# Fitting a minibinder to a response regulator

The starting design is an 89-residue minibinder that lays two helices and their connecting loop against a response regulator transcription factor from Alphaproteobacteria, possibly just one domain of it. Every structure and binding outcome here comes from prediction, and nothing has been measured.

Target sequence: MASLSAREREVLEGLLAGGSNKTIARDLDISPRTVEAHRARIMERLGTHSLPELVQIAVAAGLQIKQQSG

Starting design: SERENLKSLIRIFIRMYKRFEKGESKFSAEELSQLLLLAGKEIAKSEEVIEKFGFKSAEEFKSWVEKQLKSGNRKEVIKFFKDALKFLQ

In silico complex, binder last:
């Protein structure tokens, strides 16, 4: 499973719950542009462009995406 | 742990439903139902939850979830998820 930073994990959890860039940005107090950058990286690392498929992948991995230090 | 993983899964799906209810979800109603069924299948792997809530088997529980979702009773499924989360805490 791909490693994600703590911020990337927070964005991932927002995506899994069905949040838009705007909603996630508001919840995390960051810009929507920053959310989109994290979303793109997450989707690339997990090999999907589909939000429902992203949920399926995360469930199969047990929501255990290792936090990367540094 | 498997218990912490299950709790995290349940929390995500409760948030998913709340966002859908508020009209803020990117998921369609059909997608939401399929994803709630997926969550139910993962919960079914926990014998302690299945037994606590009076189901005779994982199969009986999975059938109950599927019946609720096919009937449009997503709220009943989420009520169970919330009760299960309380039990697991």
């Amino acid at each position: 499973m791909a490693s994600l930073s703590a911020r990337e994990r927070e964005v991932l959890e927002g995506l899994l719950a069905g949040g838009s860039n705007k909603t996630i940005a508001r919840d995390l107090d960051i810009s929507p542009r920053t959310v989109e950058a994290h979303r793109a990286r997450i989707m690339e690392r997990l090999g999907t462009h589909s939000l429902p498929e992203l949920v399926q992948i995360a469930v199969a991995a047990g929501l255990q995406i290792k936090q990367q230090s540094g | 742990s498997e218990r912490e993983n299950l709790k995290s899964l349940i929390r995500i799906f409760i948030r998913m439903y709340k966002r859908f209810e508020k009209g803020e979800s990117k998921f369609s109603a059909e997608e939401l139902s399929q994803l709630l069924l997926l969550a139910g299948k993962e919960i079914a792997k926990s014998e302690e939850v299945i037994e606590k809530f009076g189901f005779k088997s994982a199969e009986e529980f999975k059938s109950w979830v599927e019946k609720q979702l096919k009937s449009g009773n997503r709220k009943e499924v989420i009520k169970f998820f919330k009760d299960a989360l309380k039990f697991l805490q």

The binder's helix 1 runs from the target's Gln64, past Val59 and Ala17, to Asp27. Its loop meets the target's turn from Gly18 to Ser20, and its helix 2 covers the target's Pro52, Val55, Gln56 and Val59. Each mutant is made from the current lead, the best design so far, and compared with it.

## The loop and its flanking helices

Q: In the binder, Asn5 (helix 1) hydrogen-bonds to target Gln64, Phe27 (loop) rests on target Gly18, Leu51 and Pro52, and Leu38 (helix 2) covers target Gln56 and Val59. Is making N5Q, F27Y and L38E together neutral for predicted binding?

A: No, it is very detrimental. Gln5 keeps the hydrogen bond, Tyr27 bonds to the backbone of target Leu16 but leaves Pro52, and Glu38 only grazes target Val59. Lost nonpolar contact may be the cost, though no single substitution can be blamed.

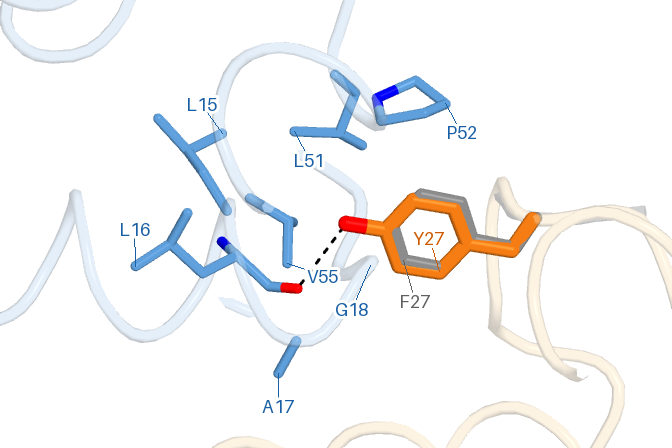
F27Y near target Leu16, Gly18, Leu51 and Pro52, with the old side chain gray, the new one orange and target residues blue. In every panel, a dashed line is a polar contact in that particular model; the discussion ignores those that don't recur across predictions.

Q: The binder's Ser25, in the loop, just brushes target Gly18. Is modelled binding impaired by S25Q?

A: Yes, severely, and the mutant cannot be placed reliably on the target. So light a contact does not explain this; perhaps a larger side chain disturbs the loop.

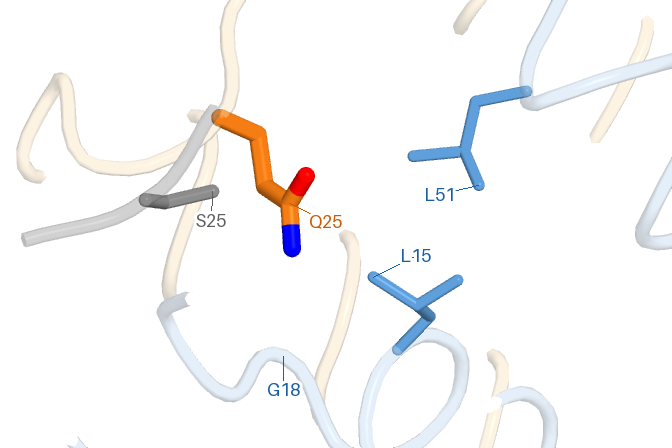
S25Q near target Leu15, Gly18 and Leu51.

Q: N5L, R19K and F27S replace the binder's Asn5, Phe27 and Arg19, the last a helix 1 residue salt-bridged to target Asp27. Claim: this mutant is predicted to bind better than the current lead. Agree or disagree?

A: Disagree; it fares far worse, with no dependable pose. Leucine lacks asparagine's hydrogen-bonding amide, and serine cannot fill a ring's space, so either could contribute.

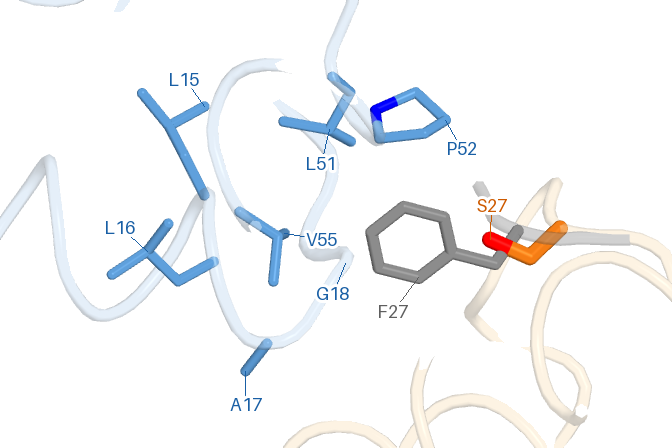
F27S, laid onto the earlier design's pose, near target Gly18, Leu51 and Pro52.

Q: The binder's loop residue Glu24 grazes target Gly18 and Arg26, while its Leu38 and Glu42 in helix 2 lie against target Val59. Could E24K, L38R and E42V tighten the predicted hold?

A: No, it is much looser, and the placement becomes uncertain. Positive charges beside the target's arginine and over its valine are plausible, unseparated causes.

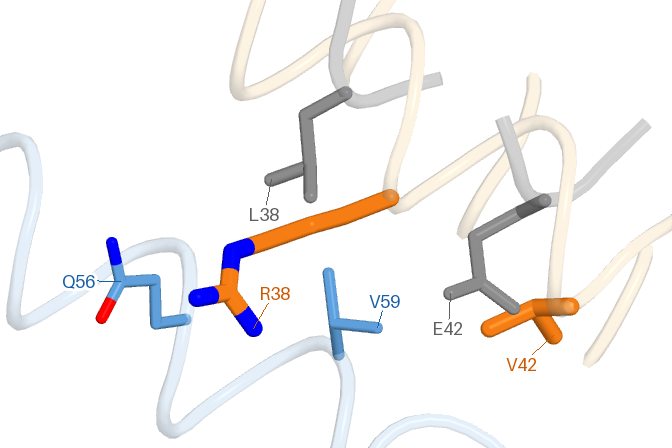
L38R and E42V near target Gln56 and Val59.

Q: E24D alone shortens the binder's acid near target Arg26 by one carbon. How does it rate for predicted binding?

A: Very harmful, most likely. No reliable pose emerges although the charge is kept. Glutamate's reach or its backbone preferences may matter, but its faint contacts cannot tell us.

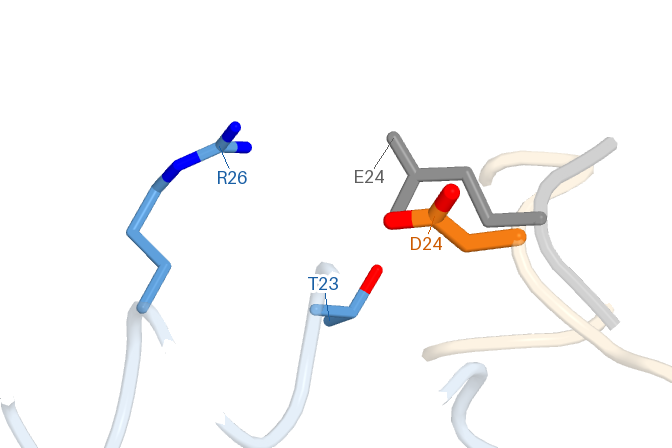
E24D near target Thr23 and Arg26.

## Along helix 1

Q: The binder's Arg19 lies on target Gly18 and Gly19 and pairs with Asp27, but also sits near the target's positive Arg26. Is R19Y neutral for computed binding?

A: No, it is beneficial, and this mutant becomes the current lead. Tyr19 lies across target Ala17, Gly19 and Thr23 and hydrogen-bonds to Asp27. A flat ring probably suits these small residues, while its hydroxyl engages the acid without repelling the arginine.

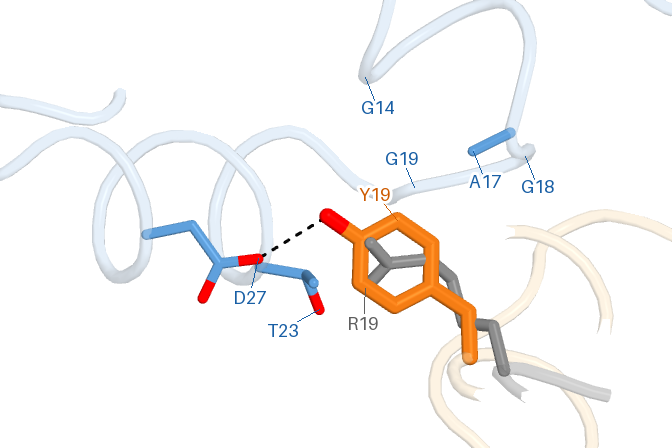
R19Y near target Ala17, Gly19, Thr23 and Asp27.

Q: In the binder's helix 1, Ser8 brushes target Leu63, Leu9 touches target Val59 and Leu63, and Ile12 sits among target Glu13, Leu16 and Leu63. Do S8N, L9F and I12N impair predicted binding?

A: Yes, greatly. Asn8 makes no lasting contact, Phe9 keeps only target Val59, and Asn12 just skims target Ala17. Together they abandon the target's Leu16 and Leu63, a likely loss of hydrophobic burial.

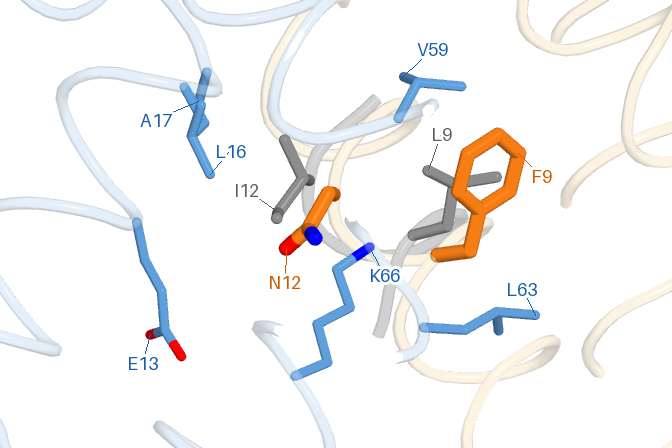
I12N and L9F near target Glu13, Leu16, Val59 and Leu63.

Q: S8E alone replaces the binder serine that brushes target Leu63. Claim: the mutant is a better predicted binder. Agree or disagree?

A: Disagree; it is about equal, so the current lead stays. Glu8 touches target Leu63 and forms a salt bridge with target Arg9, but such pairs often barely repay the water they displace.

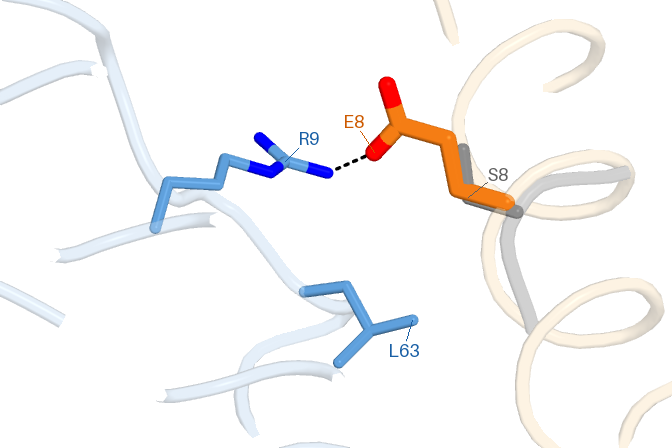
S8E near target Arg9 and Leu63.

Q: The binder's Ile12 contacts target Glu13, Leu16 and Leu63, its Arg15 target Ala17, and its Phe27 target Ala17, Gly18, Leu51 and Pro52. Could I12L, R15M and F27M give a tighter modelled hold?

A: No, a far looser one. Leu12 meets target Leu16 and Ala17, Met15 stays on Ala17, and Met27 retains only target Leu51. All three are hydrophobic, which suggests that shape matters too.

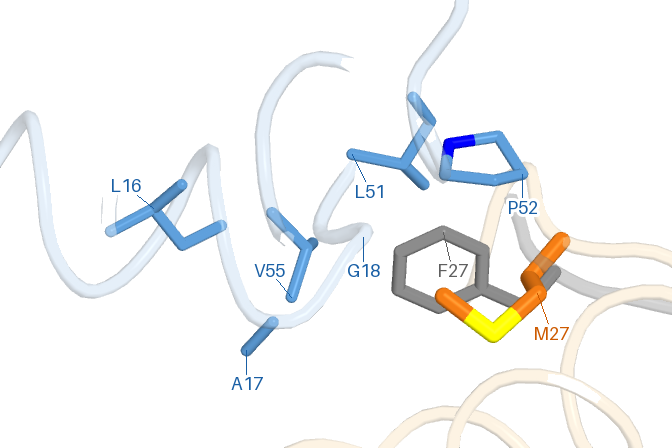
F27M near target Ala17, Gly18, Leu51 and Pro52.

## Helix 2 and its neighbours

Q: The binder's Lys26 forms a backbone-to-backbone hydrogen bond with target Gly18 and lies near target Arg39. In helix 2, its Leu35 touches target Val55 and its Gly40 has no regular partner. Rate K26Q, L35H and G40A for predicted binding.

A: Neutral, most likely, so they are not kept. Gln26 preserves the backbone bond, His35 still meets target Val55, and Ala40 stays clear. Contact with target Pro52 fades at little apparent cost.

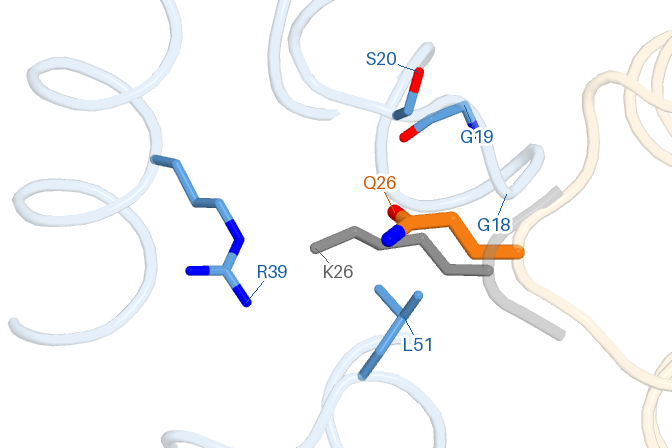
K26Q near target Gly18, Gly19, Ser20 and Arg39.

Q: The binder's Met16, in helix 1, rests against target Ala17. Is M16L neutral for predicted binding?

A: No, it is highly detrimental, leaving no trustworthy pose. Branched leucine may not fit where slender, flexible methionine does.

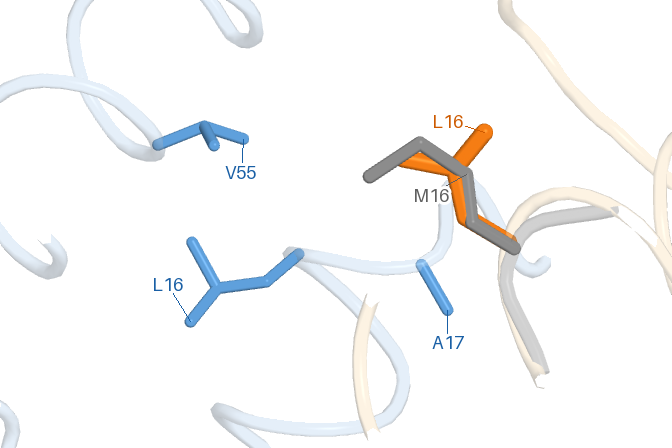
M16L near target Leu16, Ala17 and Val55.

Q: Along the binder's helix 2, Glu31, Leu35 and Glu42 touch target Pro52, Val55 and Val59, respectively. Is computed binding impaired by E31Q, L35N and E42K?

A: Not at all; it is enhanced, and all three join the current lead. Gln31 and Asn35 only graze their partners, while Lys42 keeps its contact and adds a hydrogen bond to the backbone of target Val59. The binder's Ile12 also reaches target Ala17, and its Phe27 trades target Pro52 for Val55. The new bond or this resettling could explain the gain.

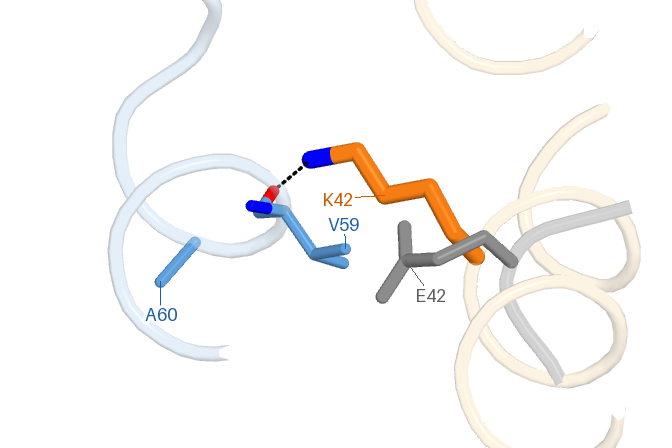
E42K near target Val59 and Ala60.

## Where helix 1 meets the loop

Q: The binder's Ile12, Arg15 and Tyr19 all touch target Ala17, and Tyr19 also bonds to target Asp27. Claim: I12K, R15E and Y19K together improve predicted binding. Agree or disagree?

A: Disagree; the mutant does far worse and finds no convincing pose. Crowding charges around a small nonpolar residue, while losing the ring, probably spoils the fit.

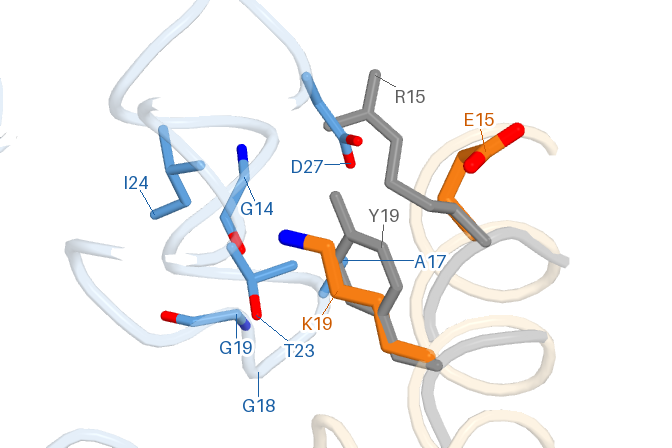
Y19K and R15E, laid onto the earlier design's pose, near target Ala17, Thr23 and Asp27.

Q: The binder's Lys18, in helix 1, has no consistent target contact. Could K18E tighten the expected hold?

A: No, it stays similar, and the substitution is dropped. Glu18 also stays clear of the target, so the charge reversal presumably goes unfelt.

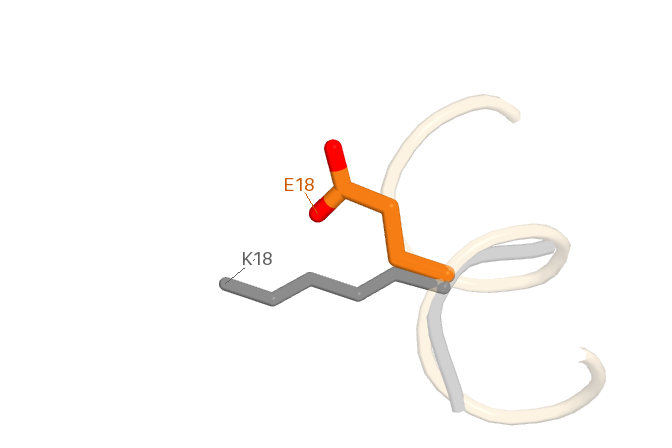
K18E, with no target residue close enough to draw.

Q: The binder's Lys22 in helix 1 lacks a steady partner, while its Lys26 and Lys42 bond to the backbones of target Gly18 and Val59. Rate K22A, K26Q and K42R for modelled binding.

A: Neutral, most likely; the current lead stands. Ala22 remains free and Gln26 keeps its bond. Arg42 touches target Val59 without bonding, which suggests that this hydrogen bond is dispensable.

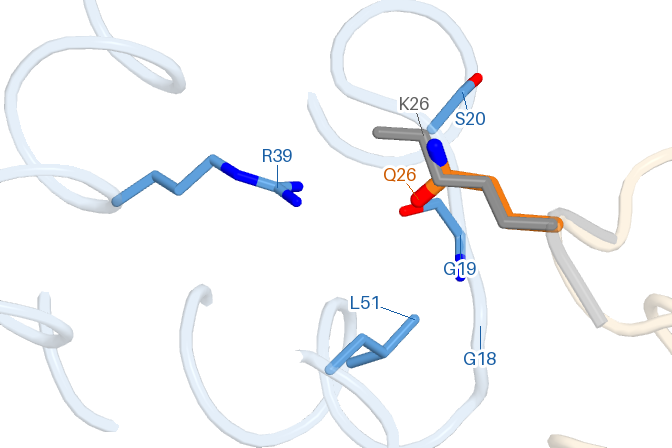
K26Q near target Gly18, Gly19, Ser20 and Arg39.

Q: The binder's Tyr19 spans target Ala17 to Asp27, its Ser25 skims target Ala17 and Gly18, and its Phe27 contacts both of those plus target Leu51 and Val55. Is combining Y19L, S25N and F27M neutral for predicted binding?

A: No, it is strongly detrimental. Leu19 keeps only target Ala17, and Met27 merely brushes target Leu16 and Leu51. Asn25 gains a hydrogen bond to the backbone of target Ala17, apparently too little to offset two lost rings.

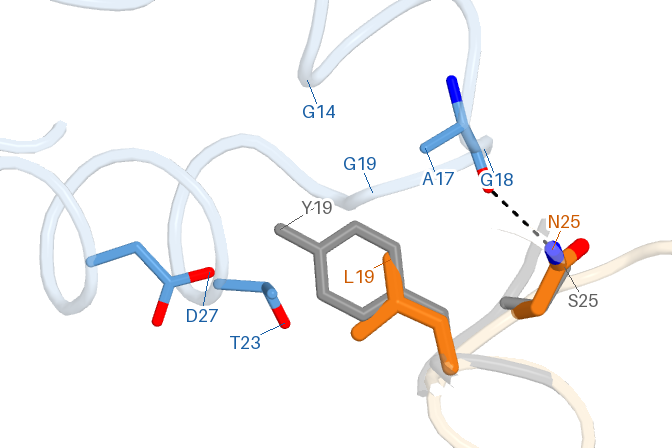
Y19L and S25N near target Ala17, Gly18, Thr23 and Asp27.

## The loop and the helices beyond it

Q: The binder's Lys26 touches target Gly18 and Ser20, close to the like charge of target Arg39. Does K26Q alone impair predicted binding?

A: No, it is preserved, and the current lead is unchanged. Gln26 sheds the charge and adds contact with target Gly19, but the backbone bond to Gly18, which both residues make, probably matters more.

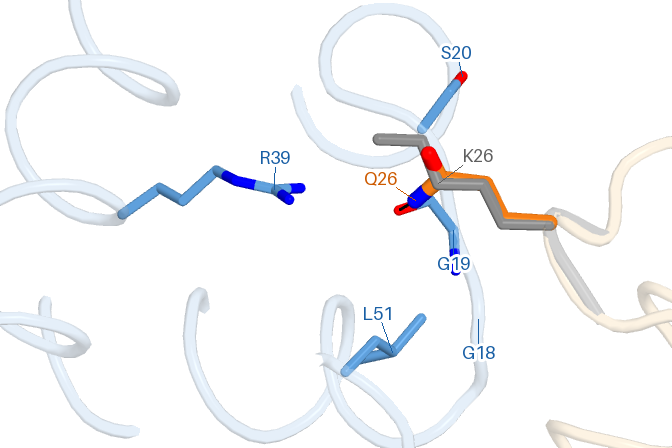
K26Q near target Gly18, Gly19, Ser20 and Arg39.

Q: The binder's Ala29, early in helix 2, makes no lasting target contact. Claim: the A29P mutant is a better predicted binder. Agree or disagree?

A: Disagree; it is about equal and is not adopted. Pro29 also stays off the target, and a helix's first turn often tolerates proline.

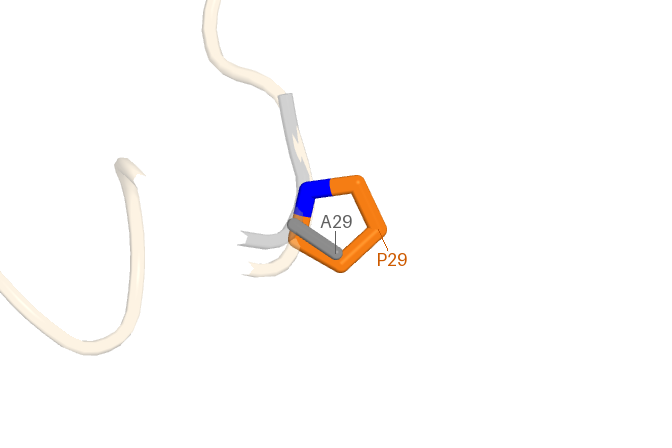
A29P, with no target residue close enough to draw.

Q: The binder's Lys26 bonds to target Gly18, whereas its Ala39 (helix 2) and Glu51 (helix 3) have no steady target partners. Could K26Q, A39L and E51K tighten the computed hold?

A: Yes, the hold is tighter, and the mutant becomes the current lead. Gln26 keeps the backbone bond, Leu39 grazes target Val59, and Lys51 stays away. K26Q alone is neutral, so at least one of the others seems needed, but the contacts do not explain the gain.

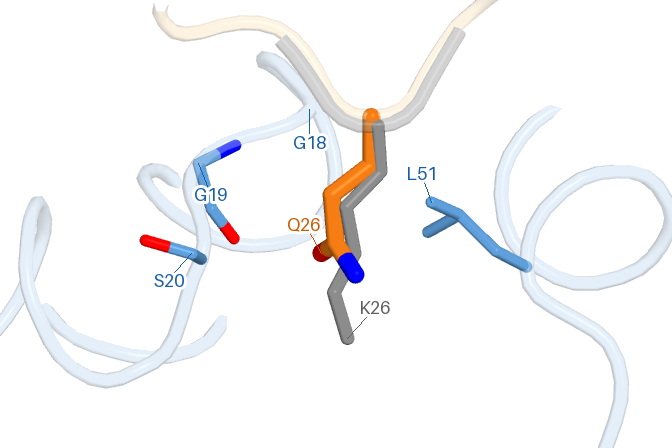
K26Q near target Gly18, Gly19, Ser20 and Leu51.

## What the target asks of a binder

The best design carries R19Y, K26Q, E31Q, L35N, A39L, E42K and E51K. It has a confidently modelled interface and is predicted to bind far better than the starting design.

Final design: SERENLKSLIRIFIRMYKYFEKGESQFSAEQLSQNLLLLGKKIAKSEEVIKKFGFKSAEEFKSWVEKQLKSGNRKEVIKFFKDALKFLQ

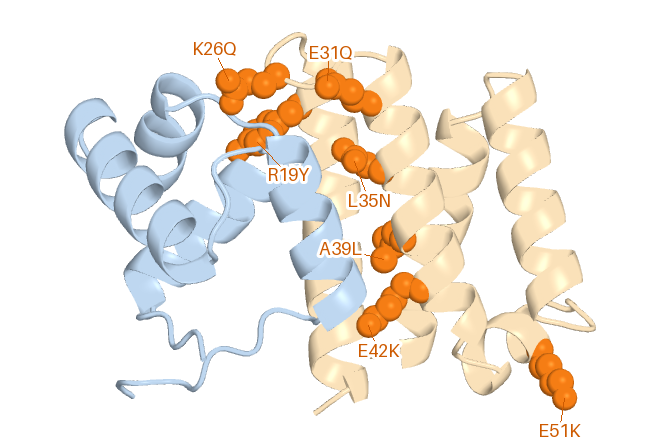
The whole final complex, with the target pale blue, the binder pale orange and side chains that differ from the start as orange spheres.

The predictions favor close, shape-matched cover of the target's Leu16 to Gly19 and of its Leu51, Val55 and Val59. The clearest choices in the binder are tyrosine at 19, whose hydroxyl reaches target Asp27, and methionine at 16, against target Ala17. Ile12, Phe27 and Leu38 also look worth keeping as nonpolar anchors, although they are only replaced in combinations. Binder position 26 contributes a backbone bond to target Gly18 with either lysine or glutamine, while 35 tolerates polar residues and 42 suits lysine or arginine.

The predictions argue against charged or small polar residues at the nonpolar anchors, and against giving up the rings at binder positions 19 and 27. They also favor leaving the binder's Glu24 and Ser25 alone, since even lightly touching loop residues can decide whether a modelled pose holds.